Scientist: The target is a DNA helicase from Pseudomonas sp. 8BK, possibly just one domain of it: MINMLDGVDEHEISGLGLVRVGDEVVHPKFGNGKVIKIQTPNEETTMINIEFSGYDSKWLIAEFANLTLQNSVQ

The starting nanobody, numbered sequentially along its chain, is: QVQLVESGGGLVQAGGSLRLSCAASGSSSNILLMGWYRQAPGKQREVVATSFRRGLITYADSVKGRFTISRDNDKNTVDLQMNNLKPEDTADYYCRAVVTKGYEELVQYWGQGTQVTVSS

Colleague: All structures here, and all statements about binding, come from prediction rather than measurement.

Scientist: What happens with R96->L and V98->N in the binder's CDR3?

Colleague: Computed binding goes down. R96 originally hydrogen-bonds to the target's Q39, and V98 rests against its M47. Leucine's side chain cannot make that bond, and asparagine is a polar partner for a greasy methionine. Either could matter, but the variant has no reliable placement on the target to inspect.

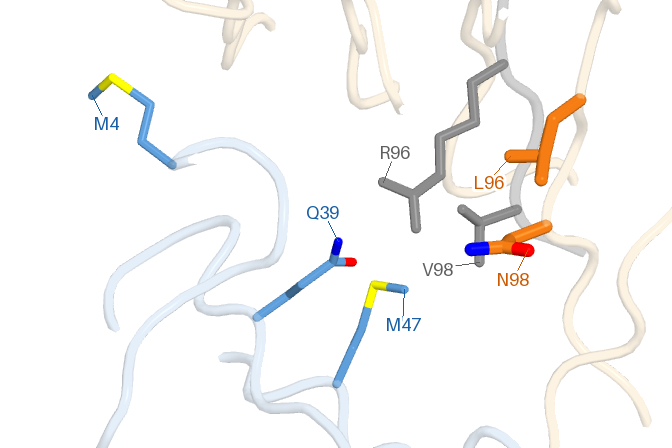
R96->L and V98->N near Q39 and M47, with old side chains gray, new ones orange and target residues blue. Only one of the repeated predictions is pictured each time, with dashes for its possible hydrogen bonds; some don't hold up in repeat predictions, and the text doesn't count them.

Scientist: How about T50->S in CDR2, with V98->L and L106->Y in CDR3?

Colleague: Predicted binding falls, and the binding mode becomes uncertain. T50 only grazes the target's P41, and V98 meets M47, but L106 nestles among the target's strand residues M47, W59, L60 and I61 while pairing its backbone with W59. Tyrosine may be too bulky there, though the other mutations could contribute.

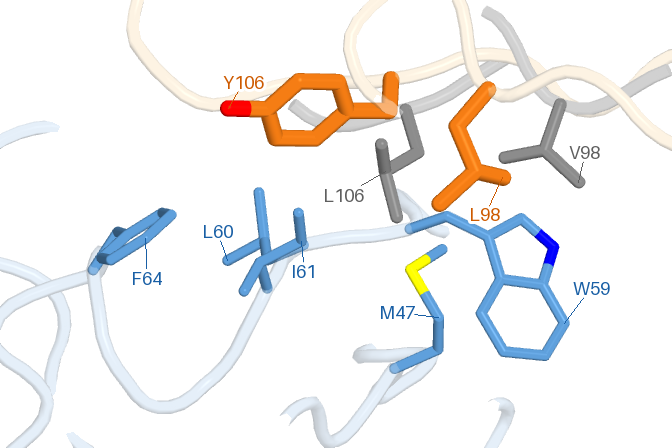
L106->Y and V98->L beside the target's M47, W59, L60 and I61.

Scientist: And L33->Y in CDR1, together with T50->F, T58->L and E105->Y?

Colleague: Computed binding drops, with no trustworthy docking. In the starting design, the first three positions merely brush the target at P41 or I2. E105 does more, lying against the target's F30 and L60 and forming a salt bridge with its K58. Tyrosine gives up that charge, and three added rings might also crowd the interface.

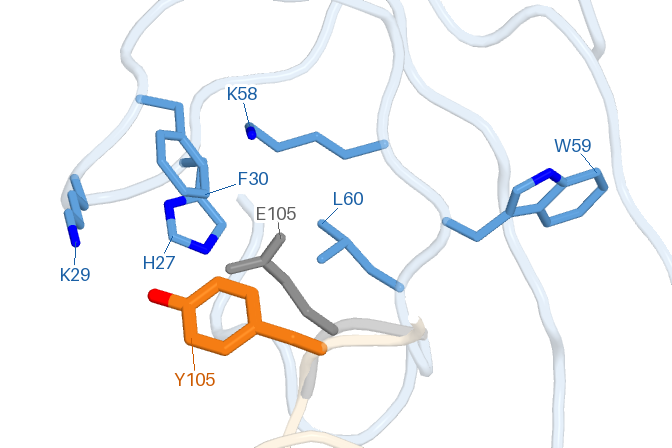
E105->Y with the target's F30, K58 and L60.

Scientist: What does L33->T with E104->F do?

Colleague: It lowers predicted binding. L33 is peripheral, while CDR3's E104 hydrogen-bonds to the target's H27, pairs backbones with I61 and touches the loop residues F64 and A65. Phenylalanine has no polar group to offer the histidine, which is one possible cause, but the model cannot place this variant with confidence.

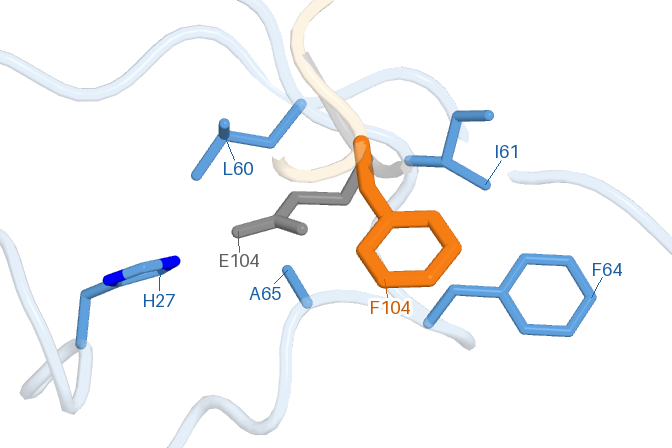
E104->F among the target's H27, I61, F64 and A65.

Scientist: Suppose we combine L56->V, R96->L and L106->N?

Colleague: Down goes computed binding, again without a dependable complex. CDR2's L56 normally leans on the target's N42, and R96 bonds to Q39. My main suspect is L106->N, which would put an amide into the hydrophobic patch around the target's M47 and I61, although nothing isolates it.

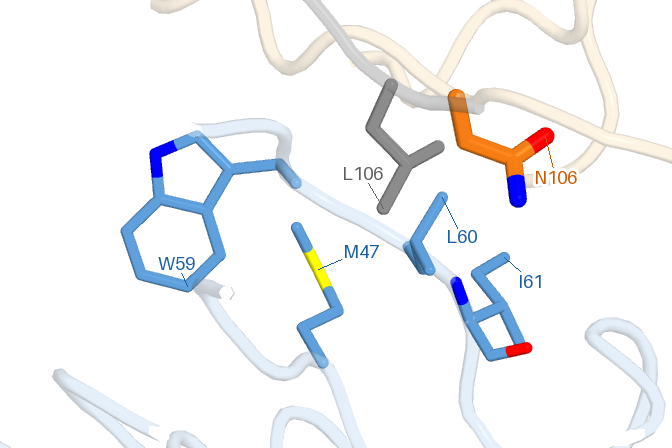
L106->N facing the target's M47, W59, L60 and I61.

Scientist: What about L33->W, Y59->D and E104->M?

Colleague: Predicted binding goes down, and no convincing arrangement emerges. Methionine cannot replace E104's hydrogen bond to the target's H27, and tryptophan adds bulk where L33 skims P41. The binder's Y59 has no lasting target contact, so any effect there may be indirect.

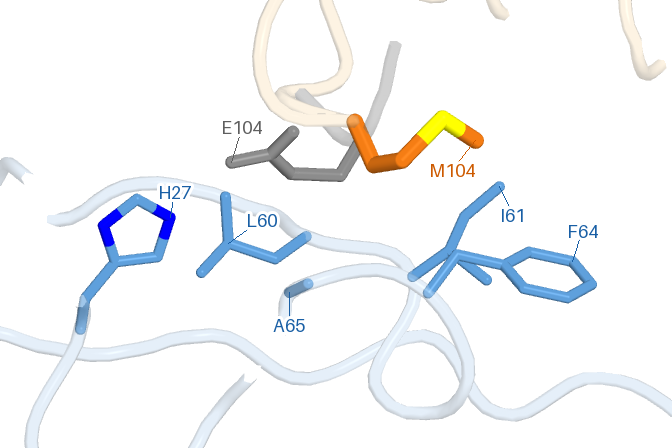
E104->M near the target's H27, I61, F64 and A65.

Scientist: How do T100->V and Q108->F, both in CDR3, fare?

Colleague: Computed binding goes up, making this the current lead. Q108 lies against the target's W59, and phenylalanine keeps that contact while also reaching M47. A ring between tryptophan and methionine can bury nonpolar surface, which plausibly helps. V100 lightly meets the target's I61, where threonine had no stable partner, and the binder's E105 slips off F30. Both mutations carry forward.

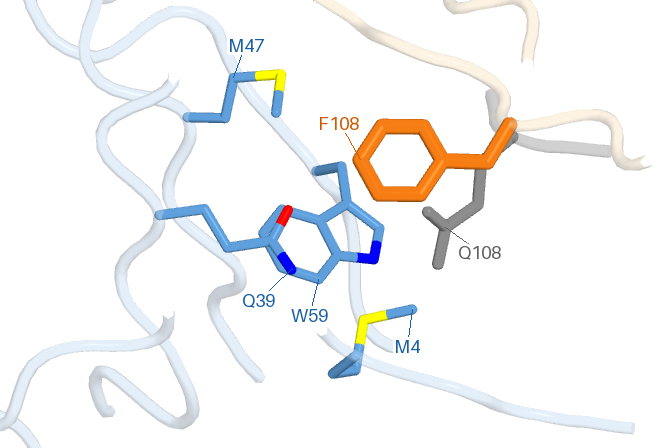
Q108->F beside the target's M47 and W59.

Scientist: On that lead, what comes of V98->S, E104->D and L106->F?

Colleague: There is a decline in predicted binding. Serine loses V98's faint contact with the target's M47. D104 keeps the bonds to H27 and I61, but the shorter side chain no longer reaches L60. F106 retains all of leucine's partners. Thinner packing at 98 and 104 may therefore be the cost, though a contact list could hide strain from the new ring.

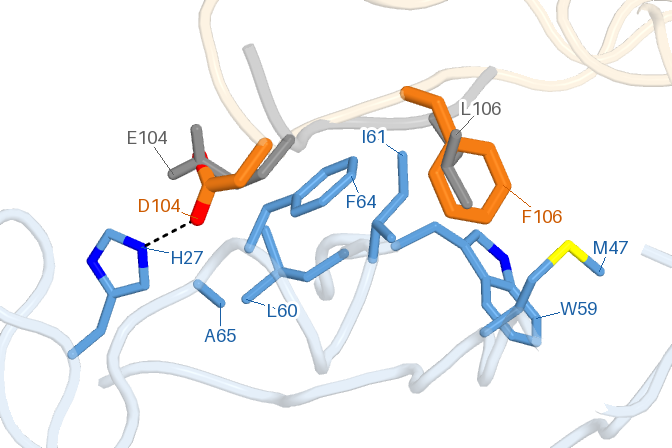
E104->D and L106->F with the target's H27, M47, W59, L60 and I61.

Scientist: And L33->K, Y103->W, E104->D and F108->M?

Colleague: Computed binding decreases. The binder shifts, and position 33 now grazes the target's M47 instead of P41. W103 keeps tyrosine's contact with the target's F64 and adds a hydrogen bond to its backbone. However, D104 again misses L60, and M108 holds W59 but loses M47. The extra bond apparently doesn't offset the other changes.

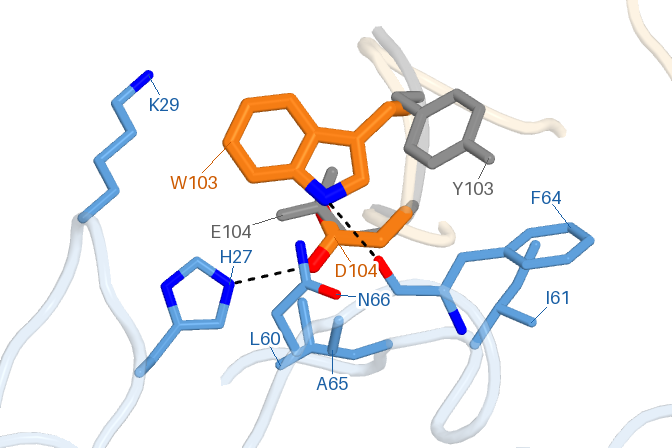
E104->D and Y103->W near the target's H27, L60, I61 and F64.

Scientist: Where do L56->T, V98->I and V107->I take us?

Colleague: Up in predicted binding, and all three enter the current lead. Isoleucine's extra carbon turns position 98's glancing contact with the target's M47 into proper packing, a reasonable source of the gain. T56 still rests on the target's N42, a polar neighbor that may suit threonine. Position 107 makes no persistent contact before or after, and the binder's Y103 loosens from F64.

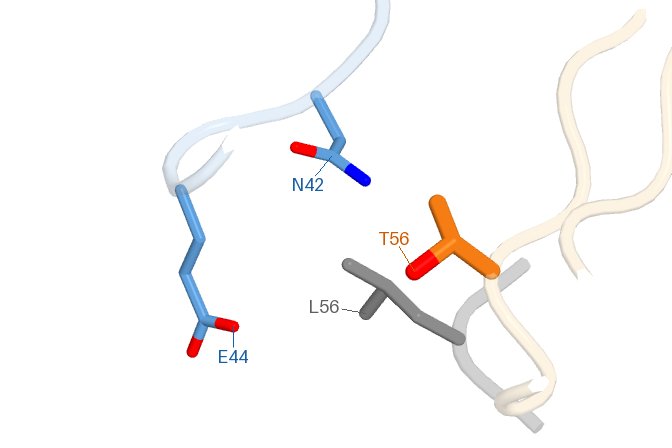
L56->T with the target's N42 and E44.

Scientist: What is the result of T58->Y with E105->Y?

Colleague: Computed binding goes down sharply. Several contacts actually appear: the binder's Y58 settles on the target's I2 instead of brushing P41, L33 reaches M4, and Y105 adds F30 while keeping L60. But the salt bridge to the target's K58 disappears, and the binder's E104 loses L60. Those losses may outweigh the added packing.

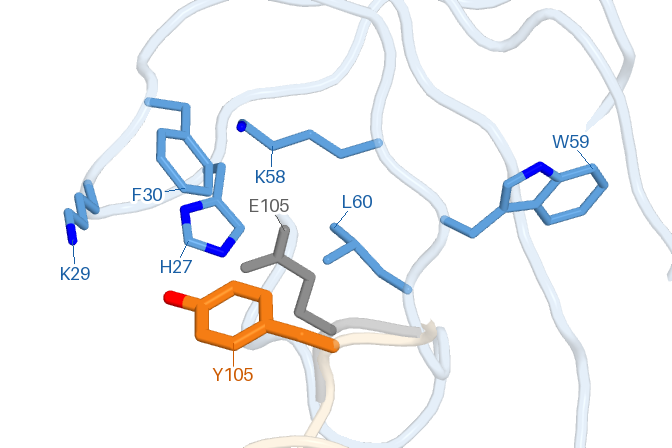
E105->Y shown with the target's F30, K58 and L60.

Scientist: And T58->Q with E105->S at the same positions?

Colleague: That brings a large drop in predicted binding. Glutamine skims the target's P41 just as threonine does. Serine, though, is too short to replace glutamate: it loses the target's K58 and only brushes W59 and L60. That points toward position 105, without showing whether charge or reach matters more.

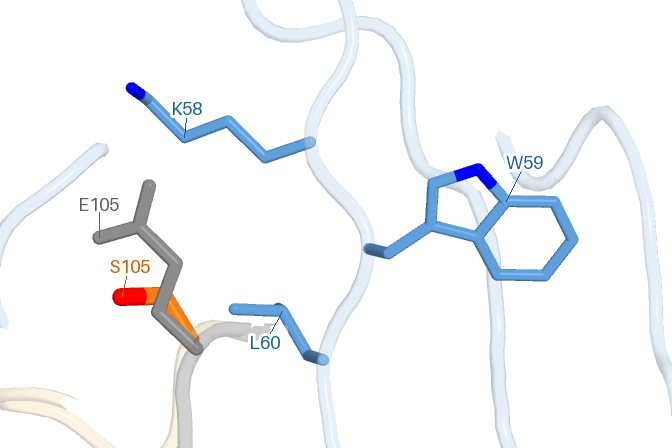
E105->S beside the target's K58, W59 and L60.

Scientist: What about three neighbors in CDR3: Y103->G, E104->Y and E105->L?

Colleague: Computed binding rises, and this becomes the current lead. The binder repositions, with I98 easing off the target's M47. Y104 trades the hydrogen bond to H27 for packing against it, while keeping L60, F64, A65 and the backbone bond to I61. L105 lies against the target's K58 and L60, so the salt bridge is dispensable here, perhaps because lysine's hydrocarbon stem also suits leucine. Position 103 only grazes I61 and F64, before and after.

Scientist: Why would tyrosine at 104 differ from the earlier phenylalanine?

Colleague: The hydroxyl might matter, or glycine might give the loop room to adjust. The backgrounds and accompanying mutations differ, so we can't tell.

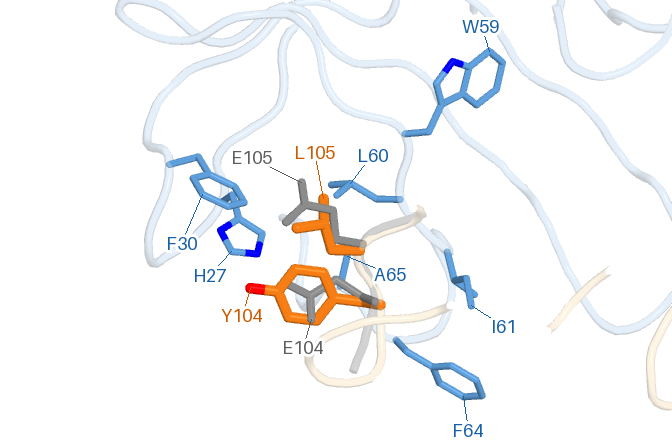
E104->Y and E105->L among the target's H27, L60, I61, F64 and A65.

Scientist: How does L33->S do with R53->G, R54->P and T58->N in CDR2?

Colleague: Predicted binding goes up, so the current lead takes all four. N58 packs against the target's I2, where threonine has no regular partner in the previous lead. Positions 33 and 53 stay clear of the target, and P54 gives up arginine's slight contact with E44. Meanwhile, the binder's F52 gains N42 and T45, and I98 regains M47. Glycine and proline may reshape CDR2 so that F52 seats better.

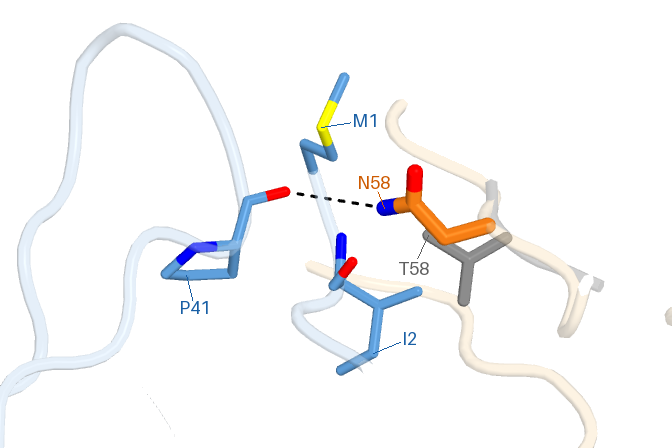
T58->N near the target's M1, I2 and P41.

Scientist: What follows from F52->K, L105->I and F108->M?

Colleague: A steep fall in computed binding. F52 covers the target's P41, N42, T45 and M47, whereas flexible, charged lysine only skims P41 and T45. The binder's T56 also lets go of N42. I105 contacts the target's F30 and L60 instead of K58, and M108 again keeps W59 but misses M47. The damage could be spread over all three sites.

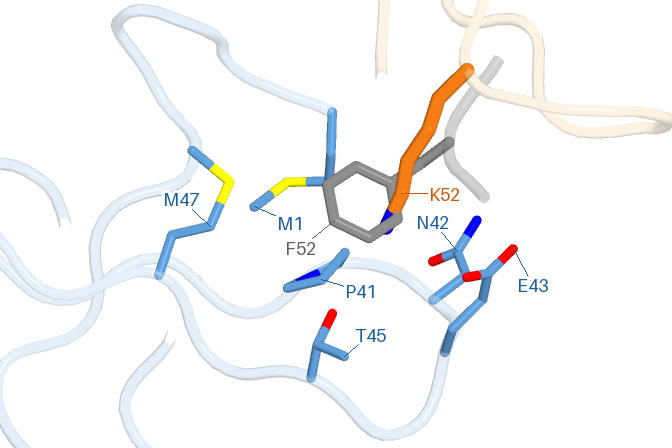
F52->K with the target's P41, N42, T45 and M47.

Scientist: How about F52->W, N58->Q and L106->P?

Colleague: Predicted binding goes far down. P106 touches the same target residues as leucine, but proline lacks a backbone NH, and the hydrogen bond to W59 is gone. W52 keeps P41 and M47 but loses N42 and T45, while Q58 leaves I2 and just grazes P41. The binder shifts, pulling Y104 off the target's H27 and L105 off K58. Broken backbone pairing is a likely contributor.

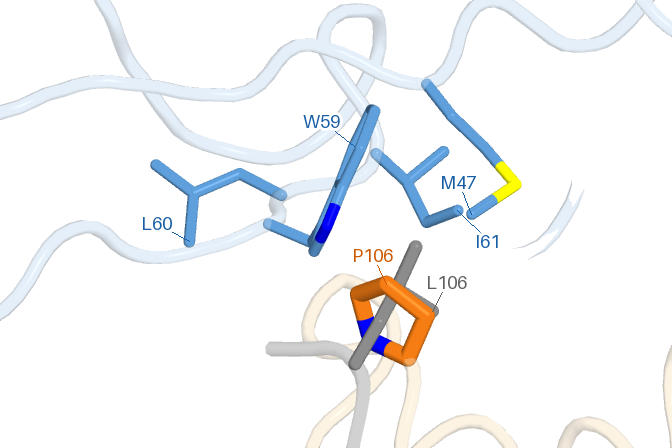
L106->P against the target's M47, W59, L60 and I61.

Scientist: And F52->I, T56->S and L105->F?

Colleague: Computed binding drops substantially. Of phenylalanine's target partners, I52 keeps only P41, suggesting that hydrophobicity alone cannot replace the flat ring. The smaller S56 hardly reaches N42. F105, like isoleucine before it, lies on the target's F30 and L60 and leaves K58.

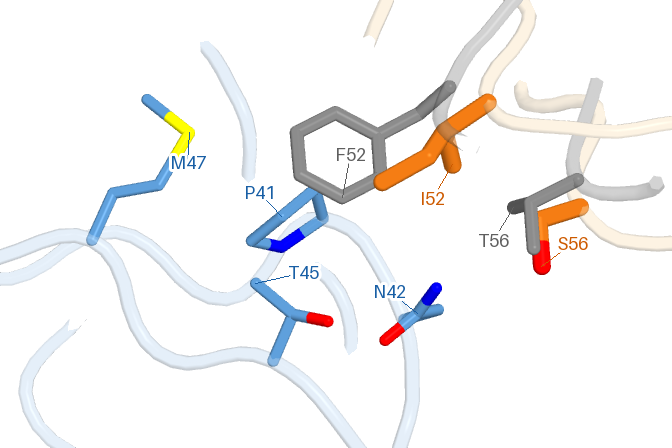
F52->I and T56->S near the target's P41, N42, T45 and M47.

Scientist: Which design is best overall?

Colleague: The lead that took L33->S, R53->G, R54->P and T58->N. It also carries L56->T, V98->I, T100->V, Y103->G, E104->Y, E105->L, V107->I and Q108->F. Its predicted binding is far above the start's, and its interface is modelled with confidence.

Its sequence is: QVQLVESGGGLVQAGGSLRLSCAASGSSSNILSMGWYRQAPGKQREVVATSFGPGTINYADSVKGRFTISRDNDKNTVDLQMNNLKPEDTADYYCRAIVVKGGYLLIFYWGQGTQVTVSS

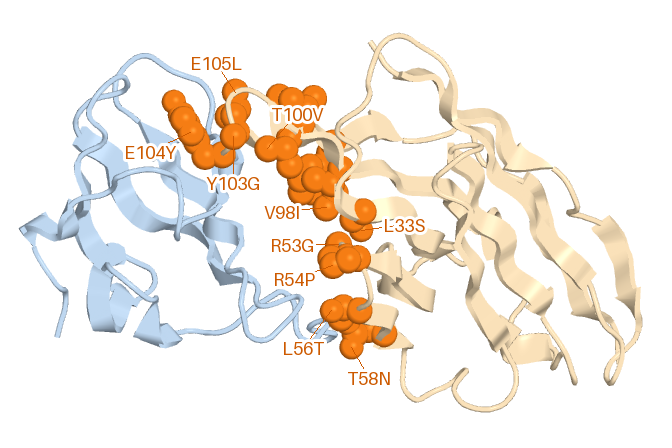
The final complex, with the target pale blue, the binder pale orange and side chains that differ from the start as orange spheres.

Scientist: So what does this target want from a binder?

Colleague: The predictions favor a CDR3 that pairs its backbone with the target's strand, 104 to I61 and 106 to W59, surrounded by largely hydrophobic side chains. Leucine at 106 sits in the central patch, I98 meets M47, V100 meets I61, and F108 spans M47 and W59. Tyrosine at 104 covers H27 and the F64 loop, while leucine at 105 lies along the target's K58.

In CDR2, they favor phenylalanine at 52 across the target's P41, N42, T45 and M47, supported by the small polar T56 on N42 and N58 on I2. The framework's V47 adds contact with the target's I2 and M4.

They disfavor variants with proline or a polar residue at 106, small polar residues at 98, aspartate at 104, methionine at 108, lysine, tryptophan or isoleucine at 52, or a side chain at 105 that abandons the target's K58. Since every variant combines mutations, each of these preferences is an inference.